Mutating a minibinder against an ACT domain-containing protein

The target is an ACT domain-containing protein from unclassified Chloroflexota.

Target sequence: MAKQFVVQLENRPGELAHLAHAFAARGVNIQHVGCIGAGPLACMFVTTDDDAAARRILHGMGHEFIEGLPVIVEVEDRPGGLADVTAKLAAAGVNITGMLEVGRRPGVVDITFCVDDEAKARDALGLELEQPVGVGN

Starting binder sequence: NEELFIRLLFARALHQFGVNEFRSTGDQAVLDRLRRALQARQARILKKFAGSPALQREINATFDRMFAKIREVGQ

The predicted pose of the binder on its target:
Amino acid sequence: MAKQFVVQLENRPGELAHLAHAFAARGVNIQHVGCIGAGPLACMFVTTDDDAAARRILHGMGHEFIEGLPVIVEVEDRPGGLADVTAKLAAAGVNITGMLEVGRRPGVVDITFCVDDEAKARDALGLELEQPVGVGN
Amino acid sequence: NEELFIRLLFARALHQFGVNEFRSTGDQAVLDRLRRALQARQARILKKFAGSPALQREINATFDRMFAKIREVGQ
């Protein structure tokens, strides 16, 4: 599974374009991308077809970034699809602190959720493709 | 505060990735590194907003929830 990179950027014209161009110049394809900006800062969420190259590019550009395995929720692309997912999280007592569309396929929207309790979120949504490893289990 | 929002979003992503890695590996050293990284980030953010007791309370509350989760997951 491709690593998701989260990059902290200054929120000014051309920052995203500069980053996207750097990937393109090295032959690295962006697979999923989302960006949220507020005031002087932005965060970019990106997956690529080459984790090592993406890491090298981001490091060489001097951006502050982190990387990890993403939790991307597949939401049905229909009226009520997002409402169903968010209702399940609410019923489980999970607070959504951020949400970004990071991909779209026929019938499906891929959304990254930032939540206050990831294990509860996974359980509420039935995300068992990779069973969470419990502490001491 | 718009800047704080982004800085906390980045911290929450760091927390999420670290907890996911621990769940995948079971390696307690992963949680130790995550805790230290979040502590360092909390300190930097608190310094940035040193002039606002209200924002510092919001910062501390946010990080306290993340540390509580690390303790819960690591038991």

All structures here are computed, so every effect on binding is a prediction rather than a measurement.

The first candidate carries L9R and F22W, which are predicted to render the binder far less potent at binding the target than the starting design, our baseline. Both sit in the binder's first helix, where L9 rests against target F45 and F22 has no lasting partner. The candidate cannot be placed reliably on the target. A charge beside an aromatic patch may be costly, but the tryptophan could also contribute.

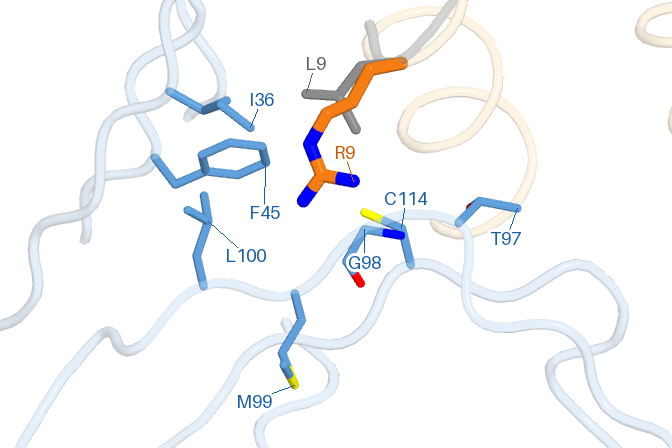
L9R overlaid on the baseline pose near target I36, F45 and C114, with the old side chain gray, the new one orange and target residues blue. Here and below, any dashes link polar atoms that lie close in one sampled model; some don't hold up in repeat predictions, and the text doesn't count them.

The bottom line on F17G with N20V is much poorer predicted binding. In the baseline, binder F17 covers target Q4, V6, I66, E67 and G68, while binder N20 hydrogen-bonds to target E118. Glycine removes the ring and valine cannot form that bond, which may be why no dependable complex emerges.

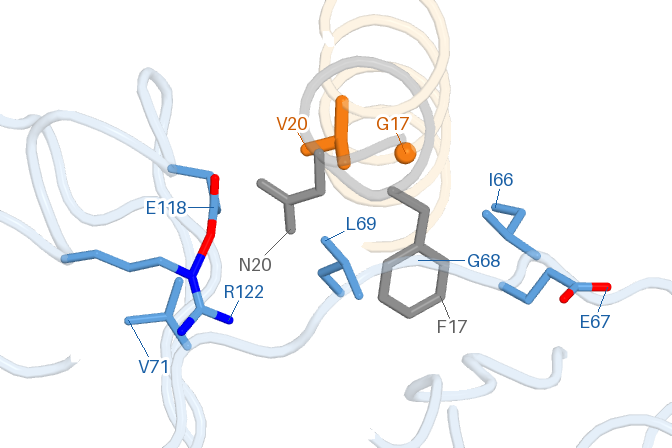
F17G and N20V with target I66, E67, G68 and E118.

L14P, compared with the baseline, is predicted to reduce affinity sharply. Binder L14 touches target I66 from the middle of the first helix. Proline lacks the backbone NH that a helix needs, so the uncertain binding pose probably reflects damage to the helix itself.

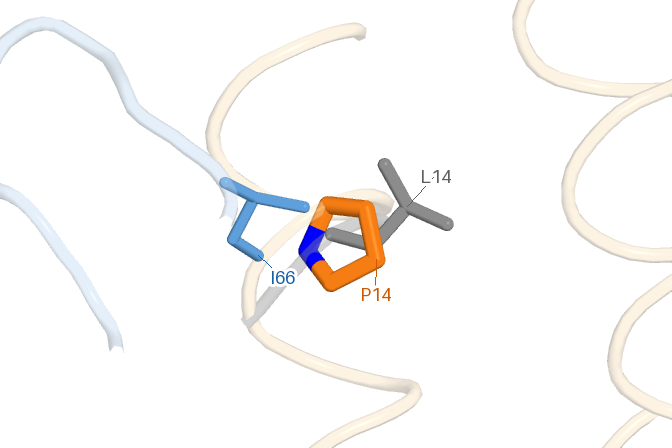
L14P overlaid on the baseline pose beside target I66.

F5W is expected to render the binder less potent. Binder F5 only grazes target I36, A38 and T97, whereas tryptophan settles against I36 and A38. Binder L9 also gains target T97, but binder E3 loses target L41. The larger ring may improve its own fit while shifting its neighbors.

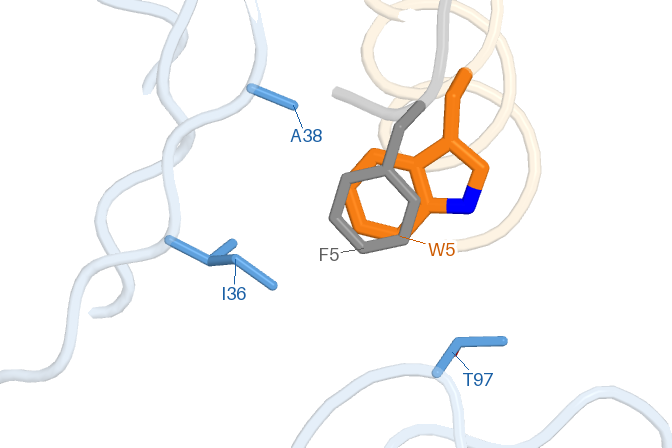
F5W with target I36, A38 and T97.

For F10Q with R41F, the bottom line is far poorer predicted binding, with no trustworthy pose. Binder F10 lies across target V6, Q8, C43, E64, F65 and I66, and R41, in the binder's second helix, forms a salt bridge with target E64. The pair removes both a broad nonpolar contact and a charge match, and either loss could matter.

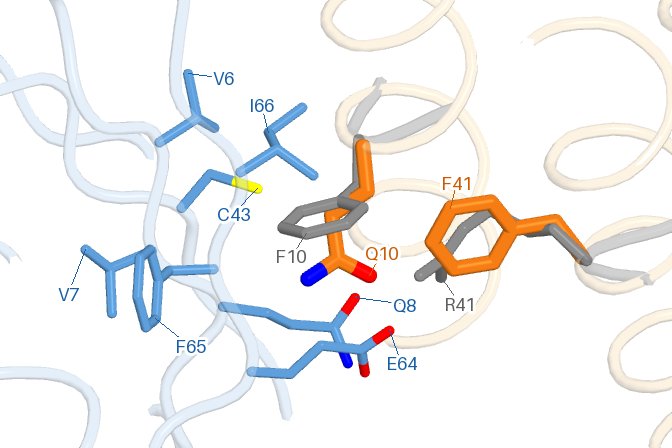
F10Q and R41F overlaid on the baseline pose near target V6, C43, E64 and I66.

E2M, I6Y and N20T together are predicted to reduce affinity. Binder M2 keeps target A38 but loses the hydrogen bond that E2 makes to the target G39 backbone. Binder Y6 hydrogen-bonds to the backbone of target G37 and A38, yet gives up the isoleucine's contacts with target L41 and A42. Binder T20 touches target L69 and E118 without the former hydrogen bond. Binder E3, F10 and A13 also lose contacts, suggesting that the helix sits less snugly.

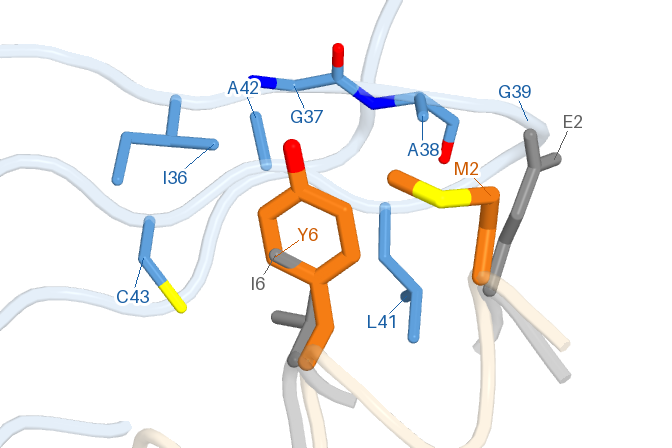
I6Y and E2M with target G37, A38, G39, L41 and A42.

F10A and F22Q render the binder less potent in the prediction. Alanine retains only a faint touch on target C43 and I66, and binder position 22 stays without a partner. Binder F17 and R23 pick up target P70 and R122, respectively, while binder A13 loses target V6. The missing ring at position 10 is the likelier cause, though it is not tested alone.

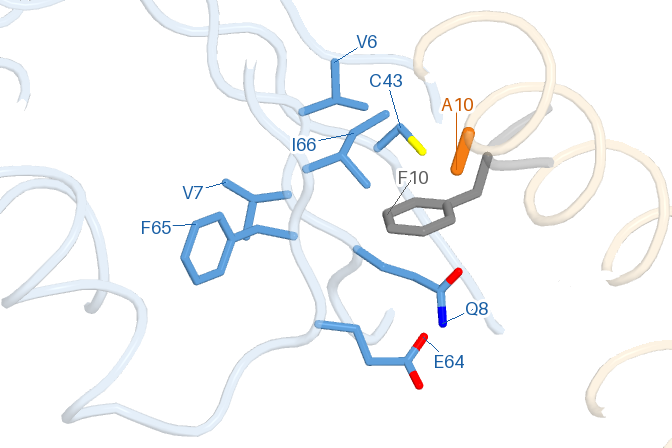
F10A with target V6, C43, F65 and I66.

The bottom line on F17I is poorer predicted binding. Isoleucine keeps target I66, E67 and G68 but no longer reaches target Q4 and V6, and the salt bridge from binder R44 to target E64 disappears. This single mutation suggests that being hydrophobic is not enough here: the site favors the reach of an aromatic ring.

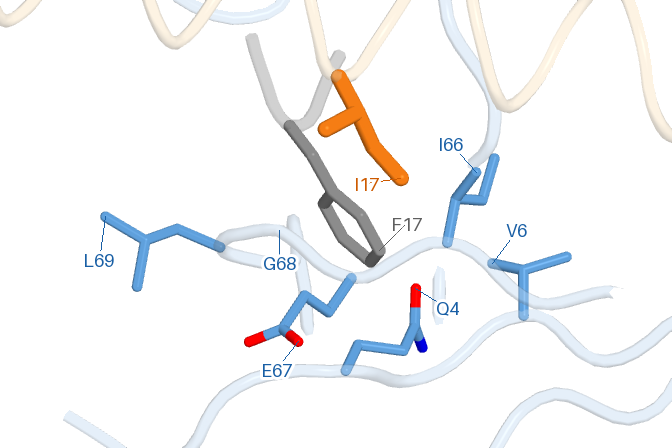
F17I with target Q4, V6, I66, E67 and G68.

Compared with the baseline, F5V and F17N are predicted to reduce affinity. Valine loses the light contacts of binder F5, and asparagine keeps only target I66 from the patch that binder F17 covers. This fits a need for a large side chain at 17, although the mutations may share the cost.

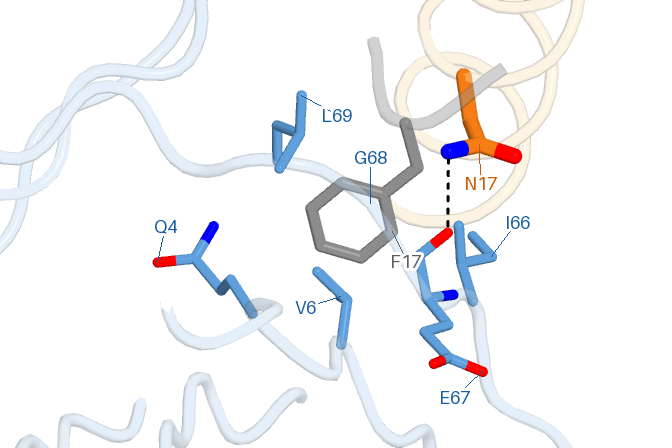
F17N with target Q4, V6 and I66.

S24Q and K69R are predicted to render the binder more potent. Q24, in the binder's first helix, brushes target L69 and E130, where serine has no steady contact. In the third helix, binder R69 trades the lysine's salt bridge with target D117 for contact with target A119, and approaches the like-charged target R122. These mixed changes do not readily explain the gain. Both mutations enter the baseline.

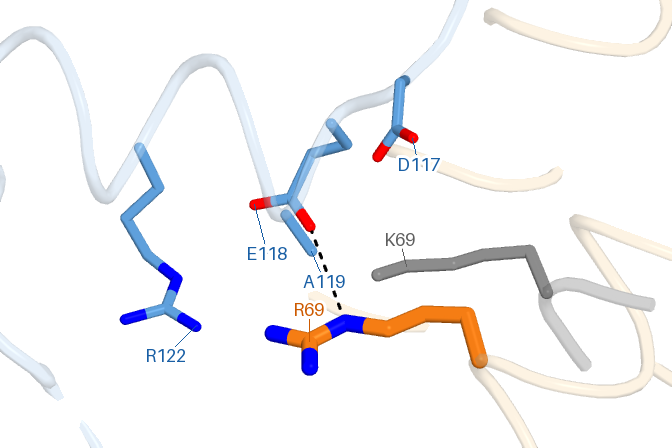
K69R with target D117, A119 and R122.

For I6W, F22L and R44N, the bottom line is much poorer predicted binding, and the pose is unresolved. Binder I6 fits along target I36, G37, A38, L41 and A42, where tryptophan may be too bulky. Asparagine also removes the charge that binder R44 offers target E64, while binder F22 has no stable contact to lose. The effects cannot be separated.

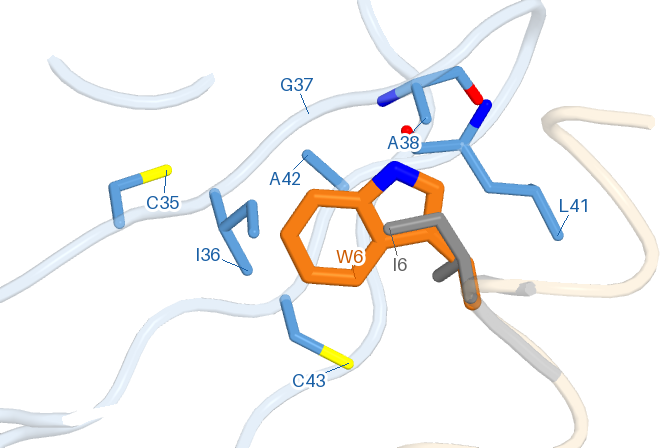
I6W overlaid on the baseline pose near target I36, A38, L41 and A42.

L55D is predicted to roughly preserve affinity. Neither leucine nor aspartate engages the target from this spot in the binder's third helix, which probably explains the tolerance. The baseline keeps L55.

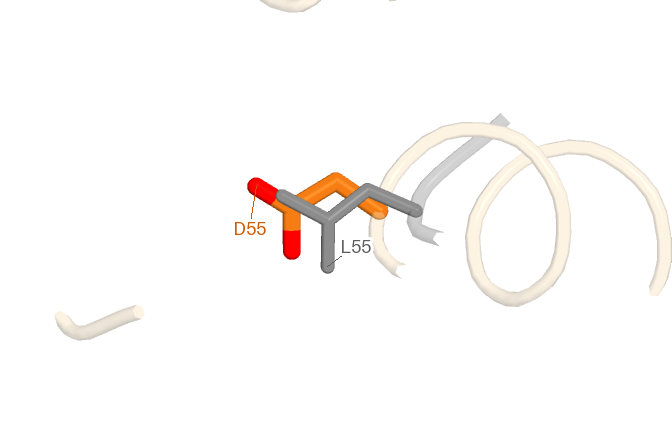
L55D, with no target residue near enough to show.

L14I and R23N are expected to render the binder far less potent. Binder I14 still meets target I66, while binder N23 loses the arginine's contact with target L129. Neither binder position 23 nor R69 now places a positive charge near target R122, which should help, so the contacts explain the large drop poorly. One possibility is that isoleucine, branched next to the backbone, suits the helix less well.

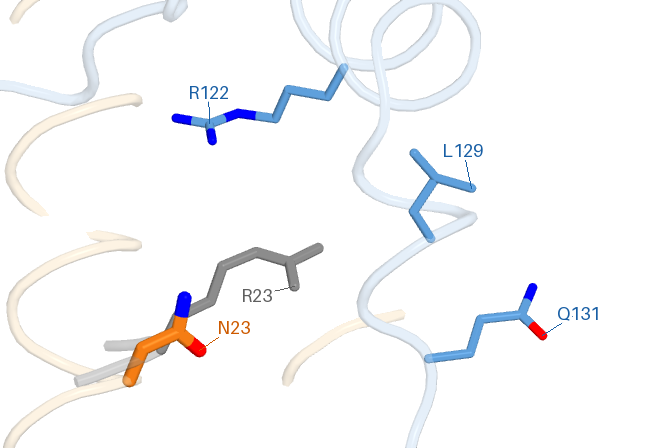
R23N with target R122, L129 and Q131.

The bottom line on E3K is far poorer predicted binding. Near the start of the first helix, binder E3 lies against target P40 and L41, and lysine retains only P40. That loss seems small for such an effect. The charge reversal may matter too, since a helix's amino-terminal end generally favors acidic residues.

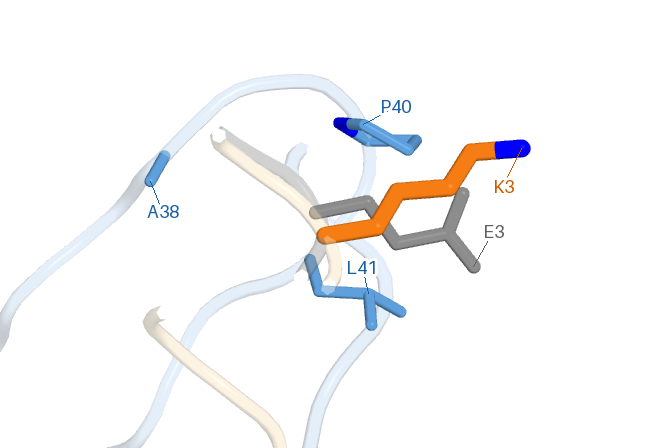
E3K with target A38, P40 and L41.

A13K, compared with the baseline, is predicted to enhance affinity. Binder A13 touches only target V6. Lysine keeps that contact, extends to target F45 and hydrogen-bonds to target Q4. Its long hydrocarbon stem and charged tip appear to suit a nonpolar patch with a polar rim. K13 joins Q24 and R69 in the baseline.

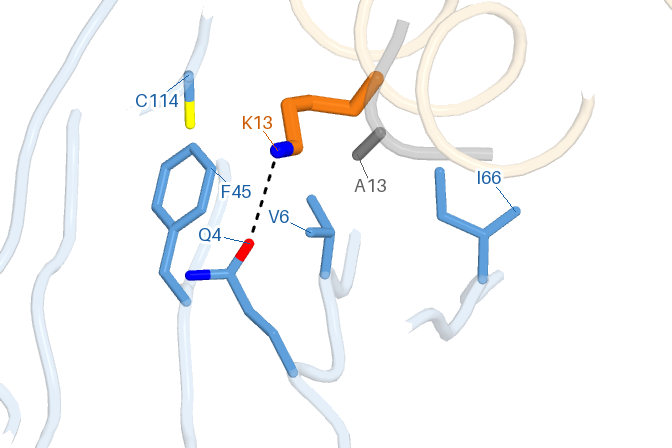
A13K with target Q4, V6 and F45.

E2P, F10Y and K13M leave the binder neither clearly more nor less potent in the prediction. Binder P2 keeps target A38 but loses G39. Binder Y10 preserves the ring's contacts and adds a hydrogen bond to the target F65 backbone, while binder M13 trades the bond to target Q4 for contact with target C114. Other gains include a salt bridge from binder R69 to target E118. Gains and losses may cancel, and the baseline is unchanged.

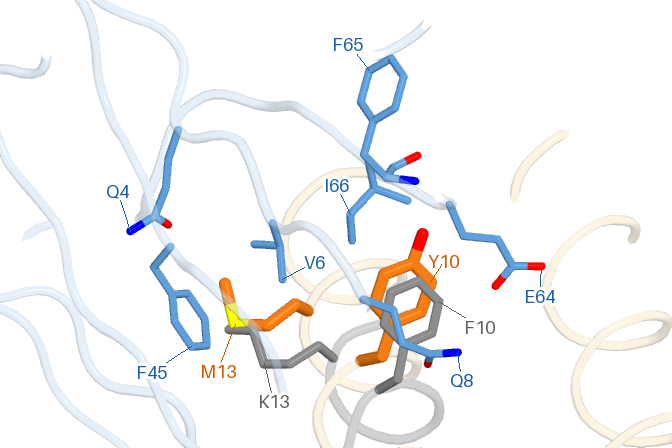
F10Y and K13M with target Q4, V6, F45 and F65.

For E2G, I6M and L14A, the bottom line is improved predicted binding. Binder G2 only skims target A38 and G39, without the hydrogen bond. Binder M6 keeps all the isoleucine's contacts and adds target C43, and binder A14 still touches target I66. The salt bridge from binder R44 to target E64 is lost. Flexible methionine may follow the surface better, but no mutation can be credited alone. All three are carried forward.

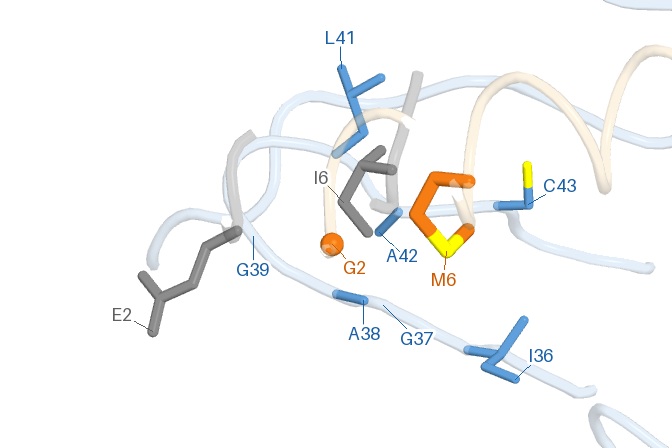
I6M and E2G with target I36, A38, G39, L41 and C43.

This candidate is the best overall. It combines E2G, I6M, A13K, L14A, S24Q and K69R, and is predicted to bind far better than the starting design, with a confidently modeled interface.

Final binder sequence: NGELFMRLLFARKAHQFGVNEFRQTGDQAVLDRLRRALQARQARILKKFAGSPALQREINATFDRMFARIREVGQ

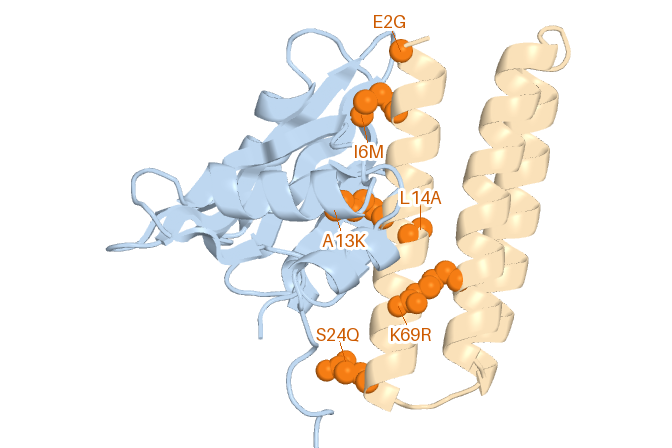
The final complex, with the target pale blue, the binder pale orange and side chains that differ from the start as orange spheres.

The predictions favor an unbroken first helix laid across the target's strands. Aromatic rings at binder positions 10 and 17 cover the surface around target V6 and I66, with tyrosine apparently tolerated at 10. Methionine at 6 follows the stretch from target I36 to C43, supported by binder F5 and L9, and alanine suffices at 14. Position 13 favors a long side chain. In the final model its lysine lies against target F45, hydrogen-bonds to the target F113 backbone and forms a salt bridge with target E118. Around this core, the best design keeps binder E3 beside target P40 and L41, pairs binder R41 with target E64, and has binder Q24 and R69 touching target L69 and A119, respectively.

The clearest things to avoid, by these predictions, are lysine at binder position 3, tryptophan at 5, proline at 14 and a smaller side chain at 17. Bulky rings at 6, arginine at 9, loss of the ring at 10 and the pairing of L14I with R23N are also suspect, though that evidence comes only from combined mutations.